Biochemist: The target is a Rieske domain-containing protein from the TACK group of archaea, with this sequence: MWKRVSILVKVFERRNSVITWVDNKPILVVKYGDNYYGMLAICAHMGCALLTDTNGYVATCPAHLAKYDVRTGEMIEKPQVRPDVKCEYADVKAPLPTYKVRVTQDGFLEIDV

The starting design is a 67-residue minibinder: NEEIENEAIDIFLKLSERQNAASLGMTIDFTEFDRLAAELMVLAKDDPVIMRELEKMRRAVEELKNQ

Structure prediction before any mutation:
Amino acid sequence: MWKRVSILVKVFERRNSVITWVDNKPILVVKYGDNYYGMLAICAHMGCALLTDTNGYVATCPAHLAKYDVRTGEMIEKPQVRPDVKCEYADVKAPLPTYKVRVTQDGFLEIDV
Amino acid sequence: NEEIENEAIDIFLKLSERQNAASLGMTIDFTEFDRLAAELMVLAKDDPVIMRELEKMRRAVEELKNQ
Repeated sequence: MWKRVSILVKVFERRNSVITWVDNKPILVVKYGDNYYGMLAICAHMGCALLTDTNGYVATCPAHLAKYDVRTGEMIEKPQVRPDVKCEYADVKAPLPTYKVRVTQDGFLEIDV
Repeated sequence: NEEIENEAIDIFLKLSERQNAASLGMTIDFTEFDRLAAELMVLAKDDPVIMRELEKMRRAVEELKNQ
């Protein structure tokens, strides 16, 4: 089901990604090339961090430095060894769910959740 | 004016983030929300798309204040 989010597509003129909440799920939206990719923004390792760091189609977990391909949700680099603290809110596994993203005629994002 | 447009886009994102937090049940600073909304109204007064979306956002937040 396509849901409109209050994110102007023009934010991508000055940033590579945004995180927005749809149905209480944090969704990372990344612009890469001429496409917009949506992926669950929760790091699959321990569920403790949002995937805020992006470079191209690669999202990096800031807590444990695991890397994900936002186009597929696949973990493409294992987390580095750090003290593990399991968070009580999520036990998320890779590949992370991905979501189709489109731009409305009036310049907003819609996400198919 | 590109500088004004960029500032309006940034403020709109800040408002959206606060609306999202409020919809998740988090406490937000309603005074700061109203200040940012007023600032955006000045910057984007001639942009009917932004103004329409701002009004929707203000109504949604106002409903949360009254719960």

How does it sit?

Structural biologist: All structures and changes in binding here come from computer prediction, with no laboratory measurement. The binder's first helix runs along target S6, L8, K10, V11 and R14 and reaches W21. Its third helix lies against target R4, D106 and F108.

Biochemist: The first step is E5K. What does that glutamate do?

Structural biologist: It forms a salt bridge with target K10. The swap is expected to reduce affinity, and the binder has no dependable placement. Lysine probably turns an attraction into a repulsion.

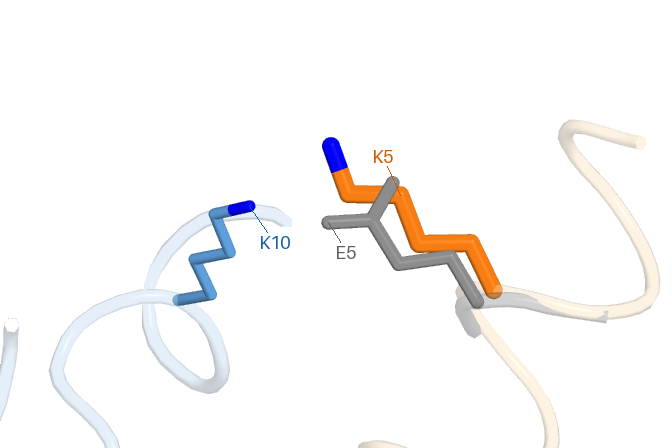
E5K near target K10, with the old side chain gray, the new one orange and target residues blue. Throughout, dashed lines are the polar contacts of just the one model drawn; the text counts only contacts that most of the models share.

Biochemist: What about I9T/I50T?

Structural biologist: Binder I9 rests on target K10 and V11, while I50 grazes target L8. The modelled interaction gets weaker, leaving the pose uncertain. Threonine is smaller and more polar, so it may cover these surfaces poorly, though either swap could be responsible.

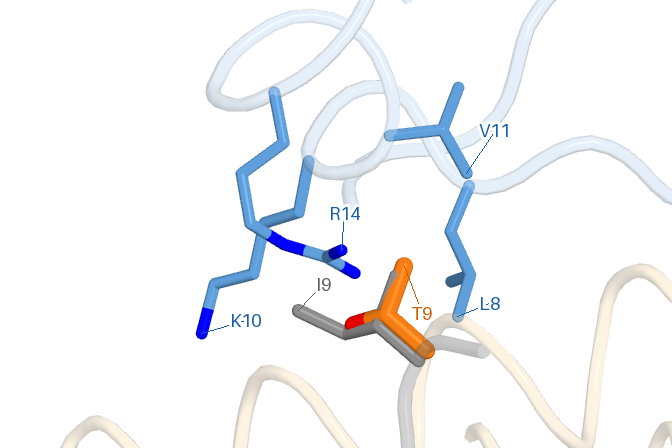
I9T with target L8, K10, V11 and R14.

Biochemist: And Q19N/E53Y?

Structural biologist: Binder Q19 just brushes target S6. Binder E53 pairs with target R4 and lies on F108, close to the like charge of D106. Predicted affinity falls, and no reliable pose emerges. Losing the salt bridge may outweigh any relief from repulsion, but the two swaps aren't separated.

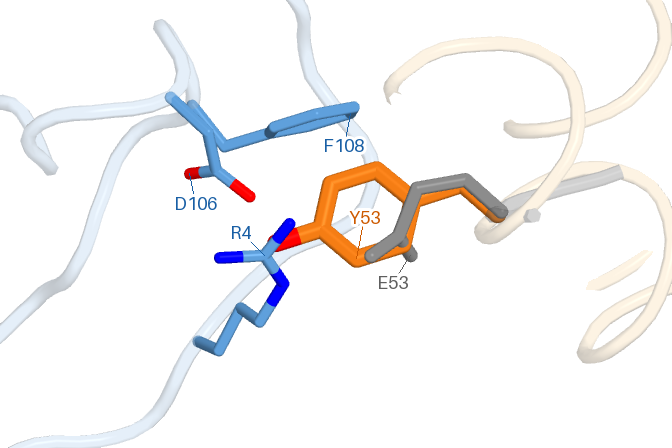
E53Y laid onto the earlier pose, with target R4, D106 and F108.

Biochemist: What happens with R18L?

Structural biologist: Binder R18 has no lasting contact with the target. The swap is expected to enhance affinity, and this becomes the best design so far. Leucine makes no steady contact either, although binder L13 now leans on target R15. Any effect seems indirect, and the contacts don't explain it.

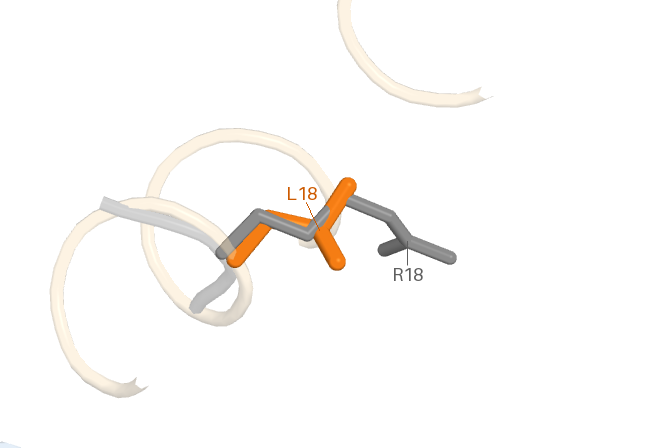
R18L, with no target residue near enough to draw.

Biochemist: Building on that, L13E/K56E?

Structural biologist: Binder L13 covers target V11 and R15, and K56 sits near the like charge of target R4. The modelled interaction gets much weaker, with no trustworthy pose. Both glutamates might seem to suit nearby arginines, but burying a charge against V11 could cost more than either gains.

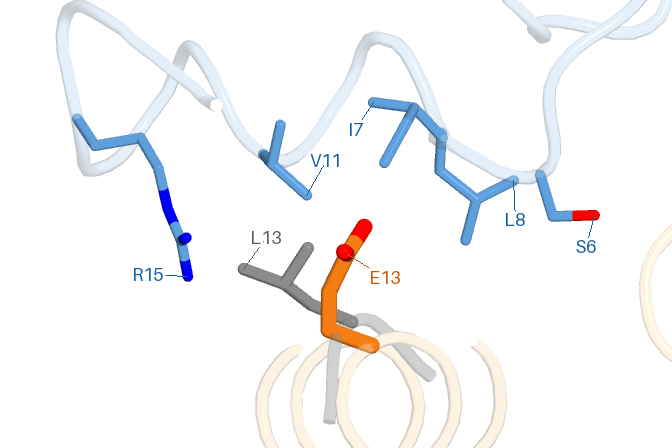
L13E with target S6, I7, L8, V11 and R15.

Biochemist: How does F12L/L13W fare?

Structural biologist: Binder F12 touches target S6, L8 and F108, and L13 touches V11 and R15. The pair is expected to reduce affinity. Tryptophan adds target I7 and V18, but L12 lets go of S6, and binder S16 loses its hydrogen bond to that residue's backbone. The changed bulk may unsettle the helix despite the added contacts.

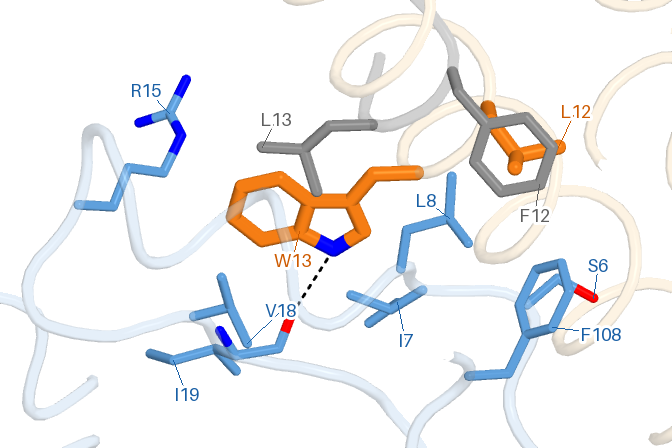
L13W and F12L with target S6, I7, L8, R15, V18, I19 and F108.

Biochemist: Next comes A8F/V49I.

Structural biologist: Binder A8 makes no steady contact, while V49 lies against target D106 and F108. Here the modelled interaction gets stronger, making this the best design so far. The new phenylalanine reaches target L8, I49 keeps only D106, and binder N20 gains a hydrogen bond to target T20. Covering a hydrophobic leucine plausibly helps, though the credit belongs to the pair.

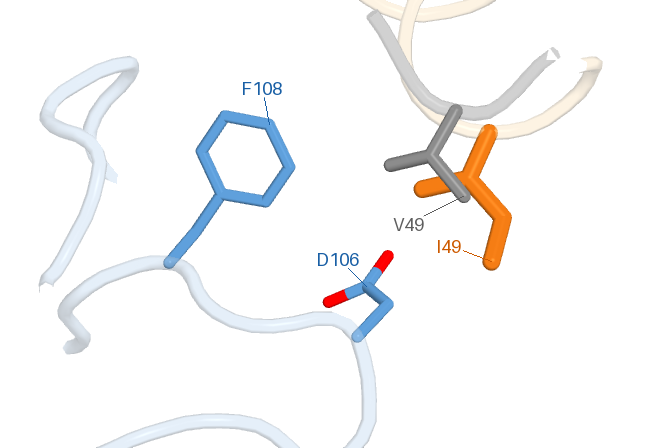
V49I with target D106 and F108.

Biochemist: With those kept, what does E17V do?

Structural biologist: Binder E17 makes a salt bridge with target R15 in this design. Expected affinity drops sharply, and the pose becomes unreliable. Valine cannot pair with arginine and is also less comfortable in a helix, so both may contribute.

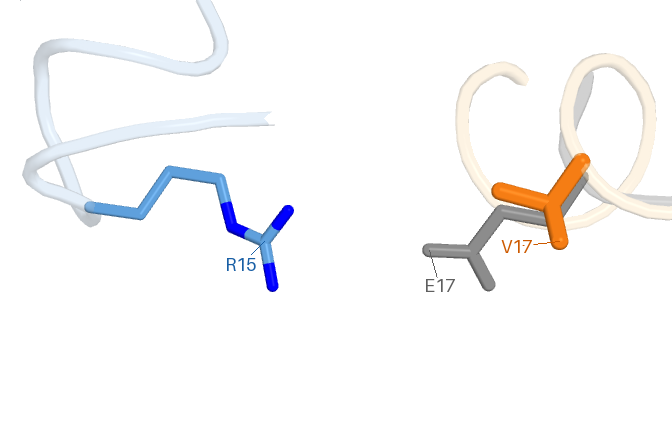
E17V beside target R15.

Biochemist: And L13F/N20Y?

Structural biologist: Binder L13 still sits on target V11 and R15, while N20 hydrogen-bonds to target T20 and touches W21. The modelled interaction becomes far weaker, without a settled placement. Two rings may crowd the site. Every replacement of L13 has lost ground, but always alongside another swap.

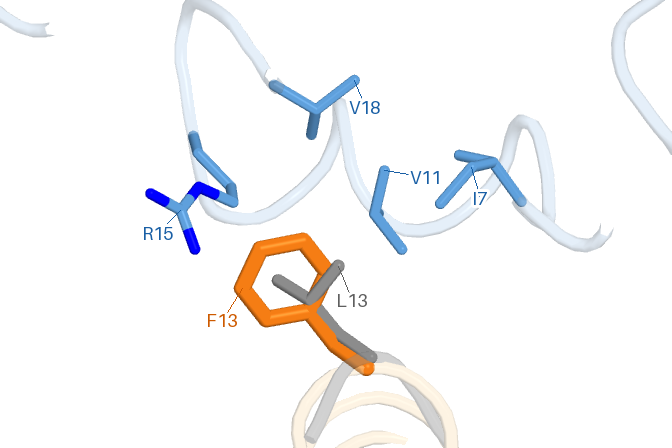
L13F with target I7, V11, R15 and V18.

Biochemist: What about M57T, in the third helix?

Structural biologist: That methionine rests against target S6. The swap is expected to reduce affinity greatly, and the binder's position is left in doubt. A short, polar side chain probably cannot replace methionine's flexible, nonpolar reach.

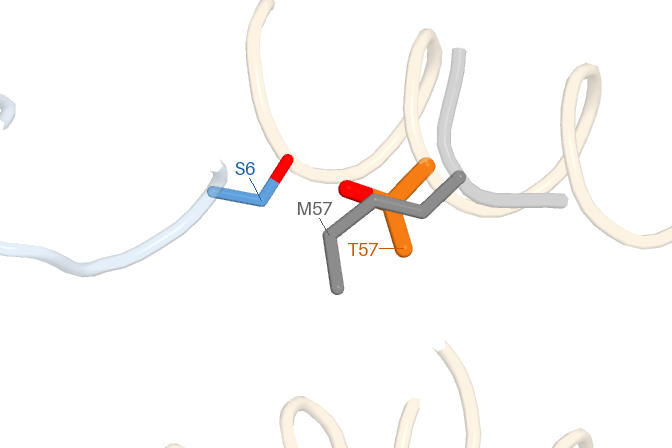
M57T beside target S6.

Biochemist: Then N6D/I49M?

Structural biologist: Binder N6 touches target R14, and I49 touches target D106. Predicted affinity is much lower, with no convincing pose. Aspartate near arginine looks reasonable and methionine remains hydrophobic, so the old contacts offer no clear explanation.

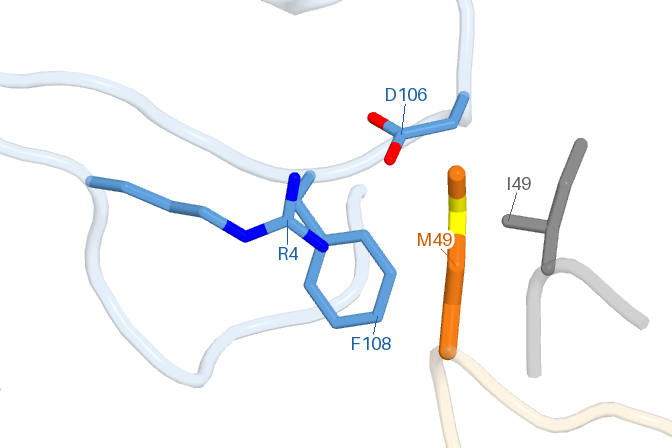
I49M with target R4, D106 and F108.

Biochemist: How about E5D/K56Y?

Structural biologist: Binder E5 pairs with target K10 but is also near target E13, and K56 remains close to target R4. The modelled interaction weakens severely, and no pose can be trusted. Aspartate keeps the charge but may be too short for the salt bridge. The tyrosine could equally be responsible.

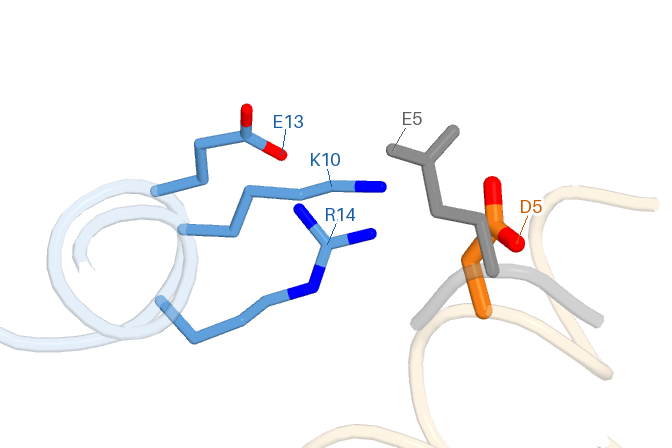
E5D with target K10, E13 and R14.

Biochemist: Now E7R/S23Y. What do those residues touch?

Structural biologist: Neither has a steady partner on the target. The pair is expected to enhance affinity greatly, and it is carried forward as the best design so far. The pose shifts, and binder Y23 settles against target W21, I42, C48 and L50, hydrogen-bonding to the backbone of G47. Its ring suits that hydrophobic patch, while its hydroxyl can satisfy a polar group. Binder R7 still makes no steady contact, so tyrosine is the likelier cause, although it isn't tried alone.

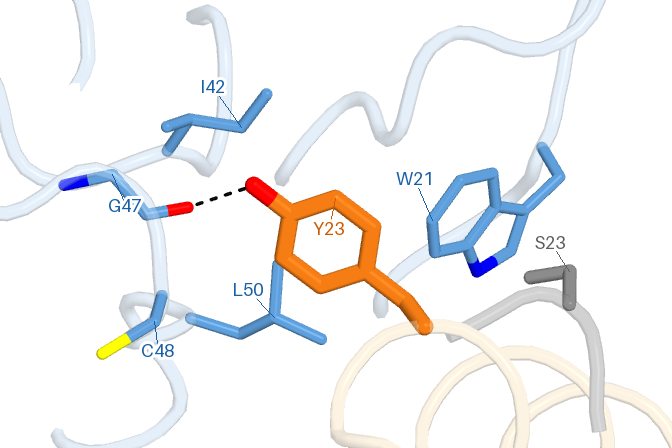
S23Y, with the old binder laid onto the new pose, beside target W21, I42, G47, C48 and L50.

Biochemist: From there, F8L/L43K?

Structural biologist: Binder F8 now spans target S6, L8 and F108, while L43, in the second helix, has no regular target contact. Expected affinity is essentially unchanged, so the best design so far stays. The new leucine keeps target L8 and F108, and K43 stays off the interface. A ring therefore seems dispensable at position 8.

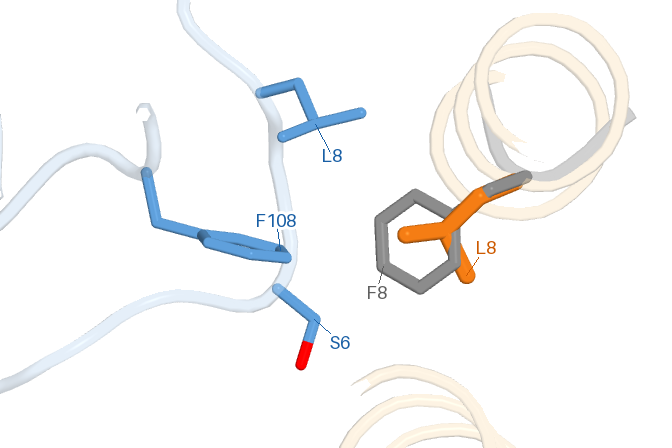
F8L with target S6, L8 and F108.

Biochemist: What does M57D do?

Structural biologist: Binder M57 still lies on target S6. The modelled interaction gets weaker. Aspartate only grazes target W21, and binder Y23 loses both target I42 and its hydrogen bond to G47. As with threonine, a short polar replacement seems to support the interface poorly, here with effects reaching the other helix.

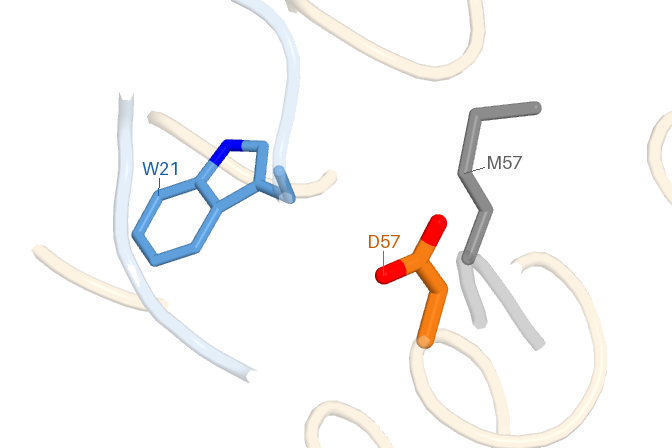
M57D, with the old binder laid onto the new pose, beside target W21.

Biochemist: And F8V?

Structural biologist: It replaces the ring lying across target S6, L8 and F108, and is expected to reduce affinity substantially. Valine hardly reaches L8. Binder F12 moves onto target L8 and F108, while binder E5 and I9 lose L8. Since leucine is tolerated, valine probably lacks reach, and its branching next to the backbone may also hurt.

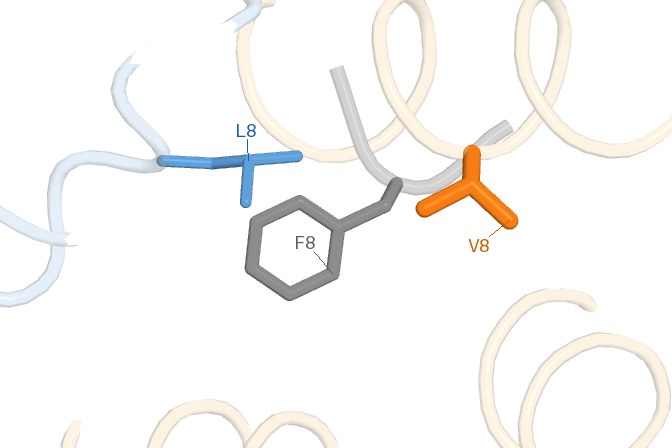
F8V, with the old binder laid onto the new pose, beside target L8.

Biochemist: What of F8I/S16V?

Structural biologist: Binder F8 has those same three partners, and S16 hydrogen-bonds to the backbone of target I19. A much weaker interaction is modelled. Isoleucine makes no steady contact, and V16 touches target I7 but has no hydroxyl for the bond. Isoleucine branches like valine, so shape may matter at position 8, though the lost hydrogen bond clouds that reading.

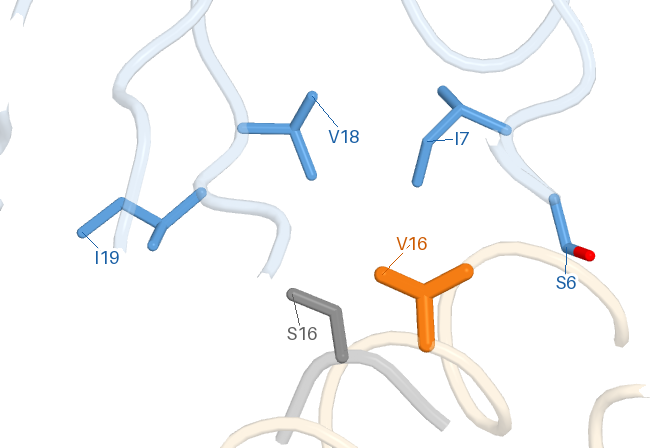
S16V, with the old binder laid onto the new pose, beside target S6, I7, V18 and I19.

Biochemist: How does I50A/E53A turn out?

Structural biologist: Binder I50 only skims target F108. Binder E53 lies on R4 and F108, with a salt bridge to R4 and a hydrogen bond to S6. Predicted affinity falls steeply. Both alanines merely brush target R4 and S6, and binder I49, K56 and M57 lose contacts too. Binder D47 picks up R4, apparently without compensating. The glutamate's network is the obvious loss, but I50 may also brace the helix bundle.

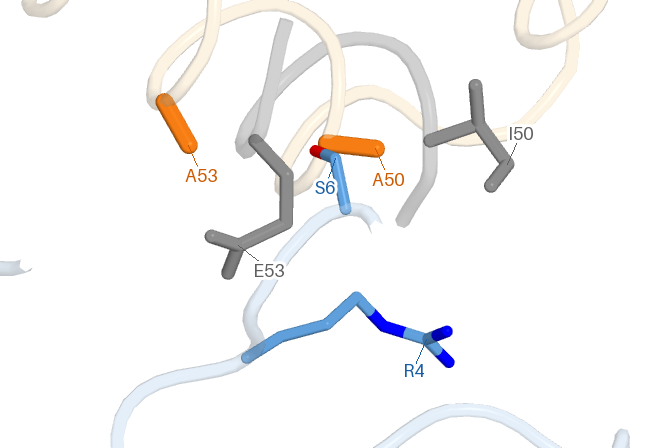
E53A and I50A, with the old binder laid onto the new pose, beside target R4 and S6.

Biochemist: And F8M/I9V?

Structural biologist: Binder F8 covers target S6, L8 and F108, and I9 covers L8, K10, V11 and R14. These swaps are expected to reduce affinity considerably. Methionine retains only target L8, and binder F12 loses target V18. Valine keeps all four partners, though perhaps less snugly. Like valine and isoleucine at position 8, methionine misses F108, which may be the common cost.

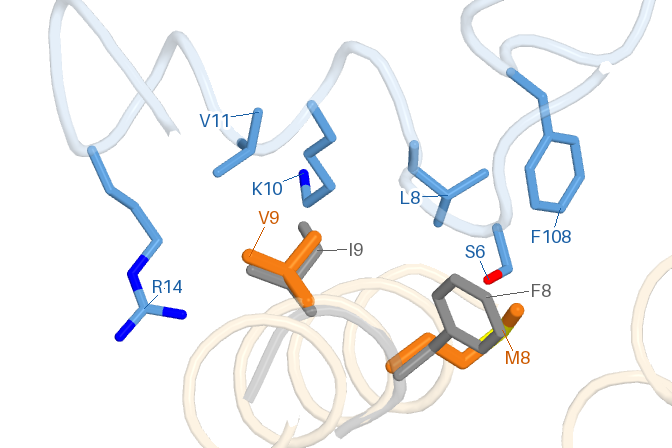
I9V and F8M with target S6, L8, K10, V11, R14 and F108.

Biochemist: Which design is best overall?

Structural biologist: The one carrying E7R/A8F/R18L/S23Y/V49I. Its interface is confidently modelled, and its predicted affinity is far above that of the start. Its sequence is: NEEIENRFIDIFLKLSELQNAAYLGMTIDFTEFDRLAAELMVLAKDDPIIMRELEKMRRAVEELKNQ

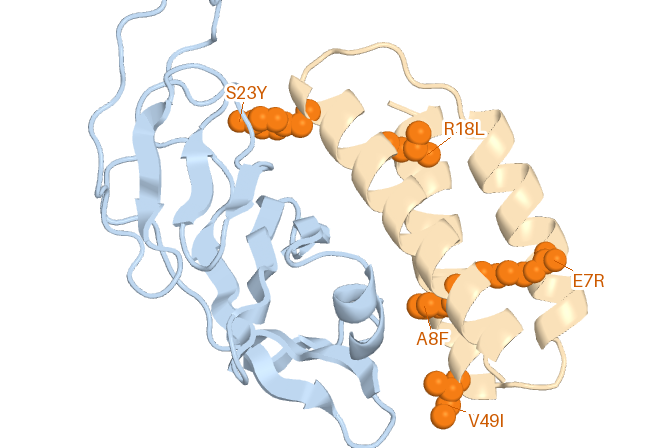
The final complex, with the target pale blue, the binder pale orange and side chains changed from the start as orange spheres.

Biochemist: So what does this target want from a binder?

Structural biologist: The predictions favor a first helix that covers two hydrophobic patches. At one, phenylalanine or leucine at binder position 8 reaches target L8 and F108, with binder I9, F12 and L13 packing nearby. At the other, tyrosine at position 23 lies against target W21, I42, C48 and L50 and bonds to the G47 backbone.

Around these, the models favor glutamates at binder positions 5 and 53, facing target K10 and R4, and methionine at 57, against target S6. Binder D10 pairs with target R14, while S16 and N20 supply hydrogen bonds. E17 also appears worth keeping, though its salt bridge belongs to an earlier pose.

The clearest things to avoid, each predicted from a single swap, are lysine at binder position 5, valine at 8 or 17, and short polar residues at 57. Paired swaps also argue, less firmly, against charge or extra bulk at 13 and against shrinking 9 or 53.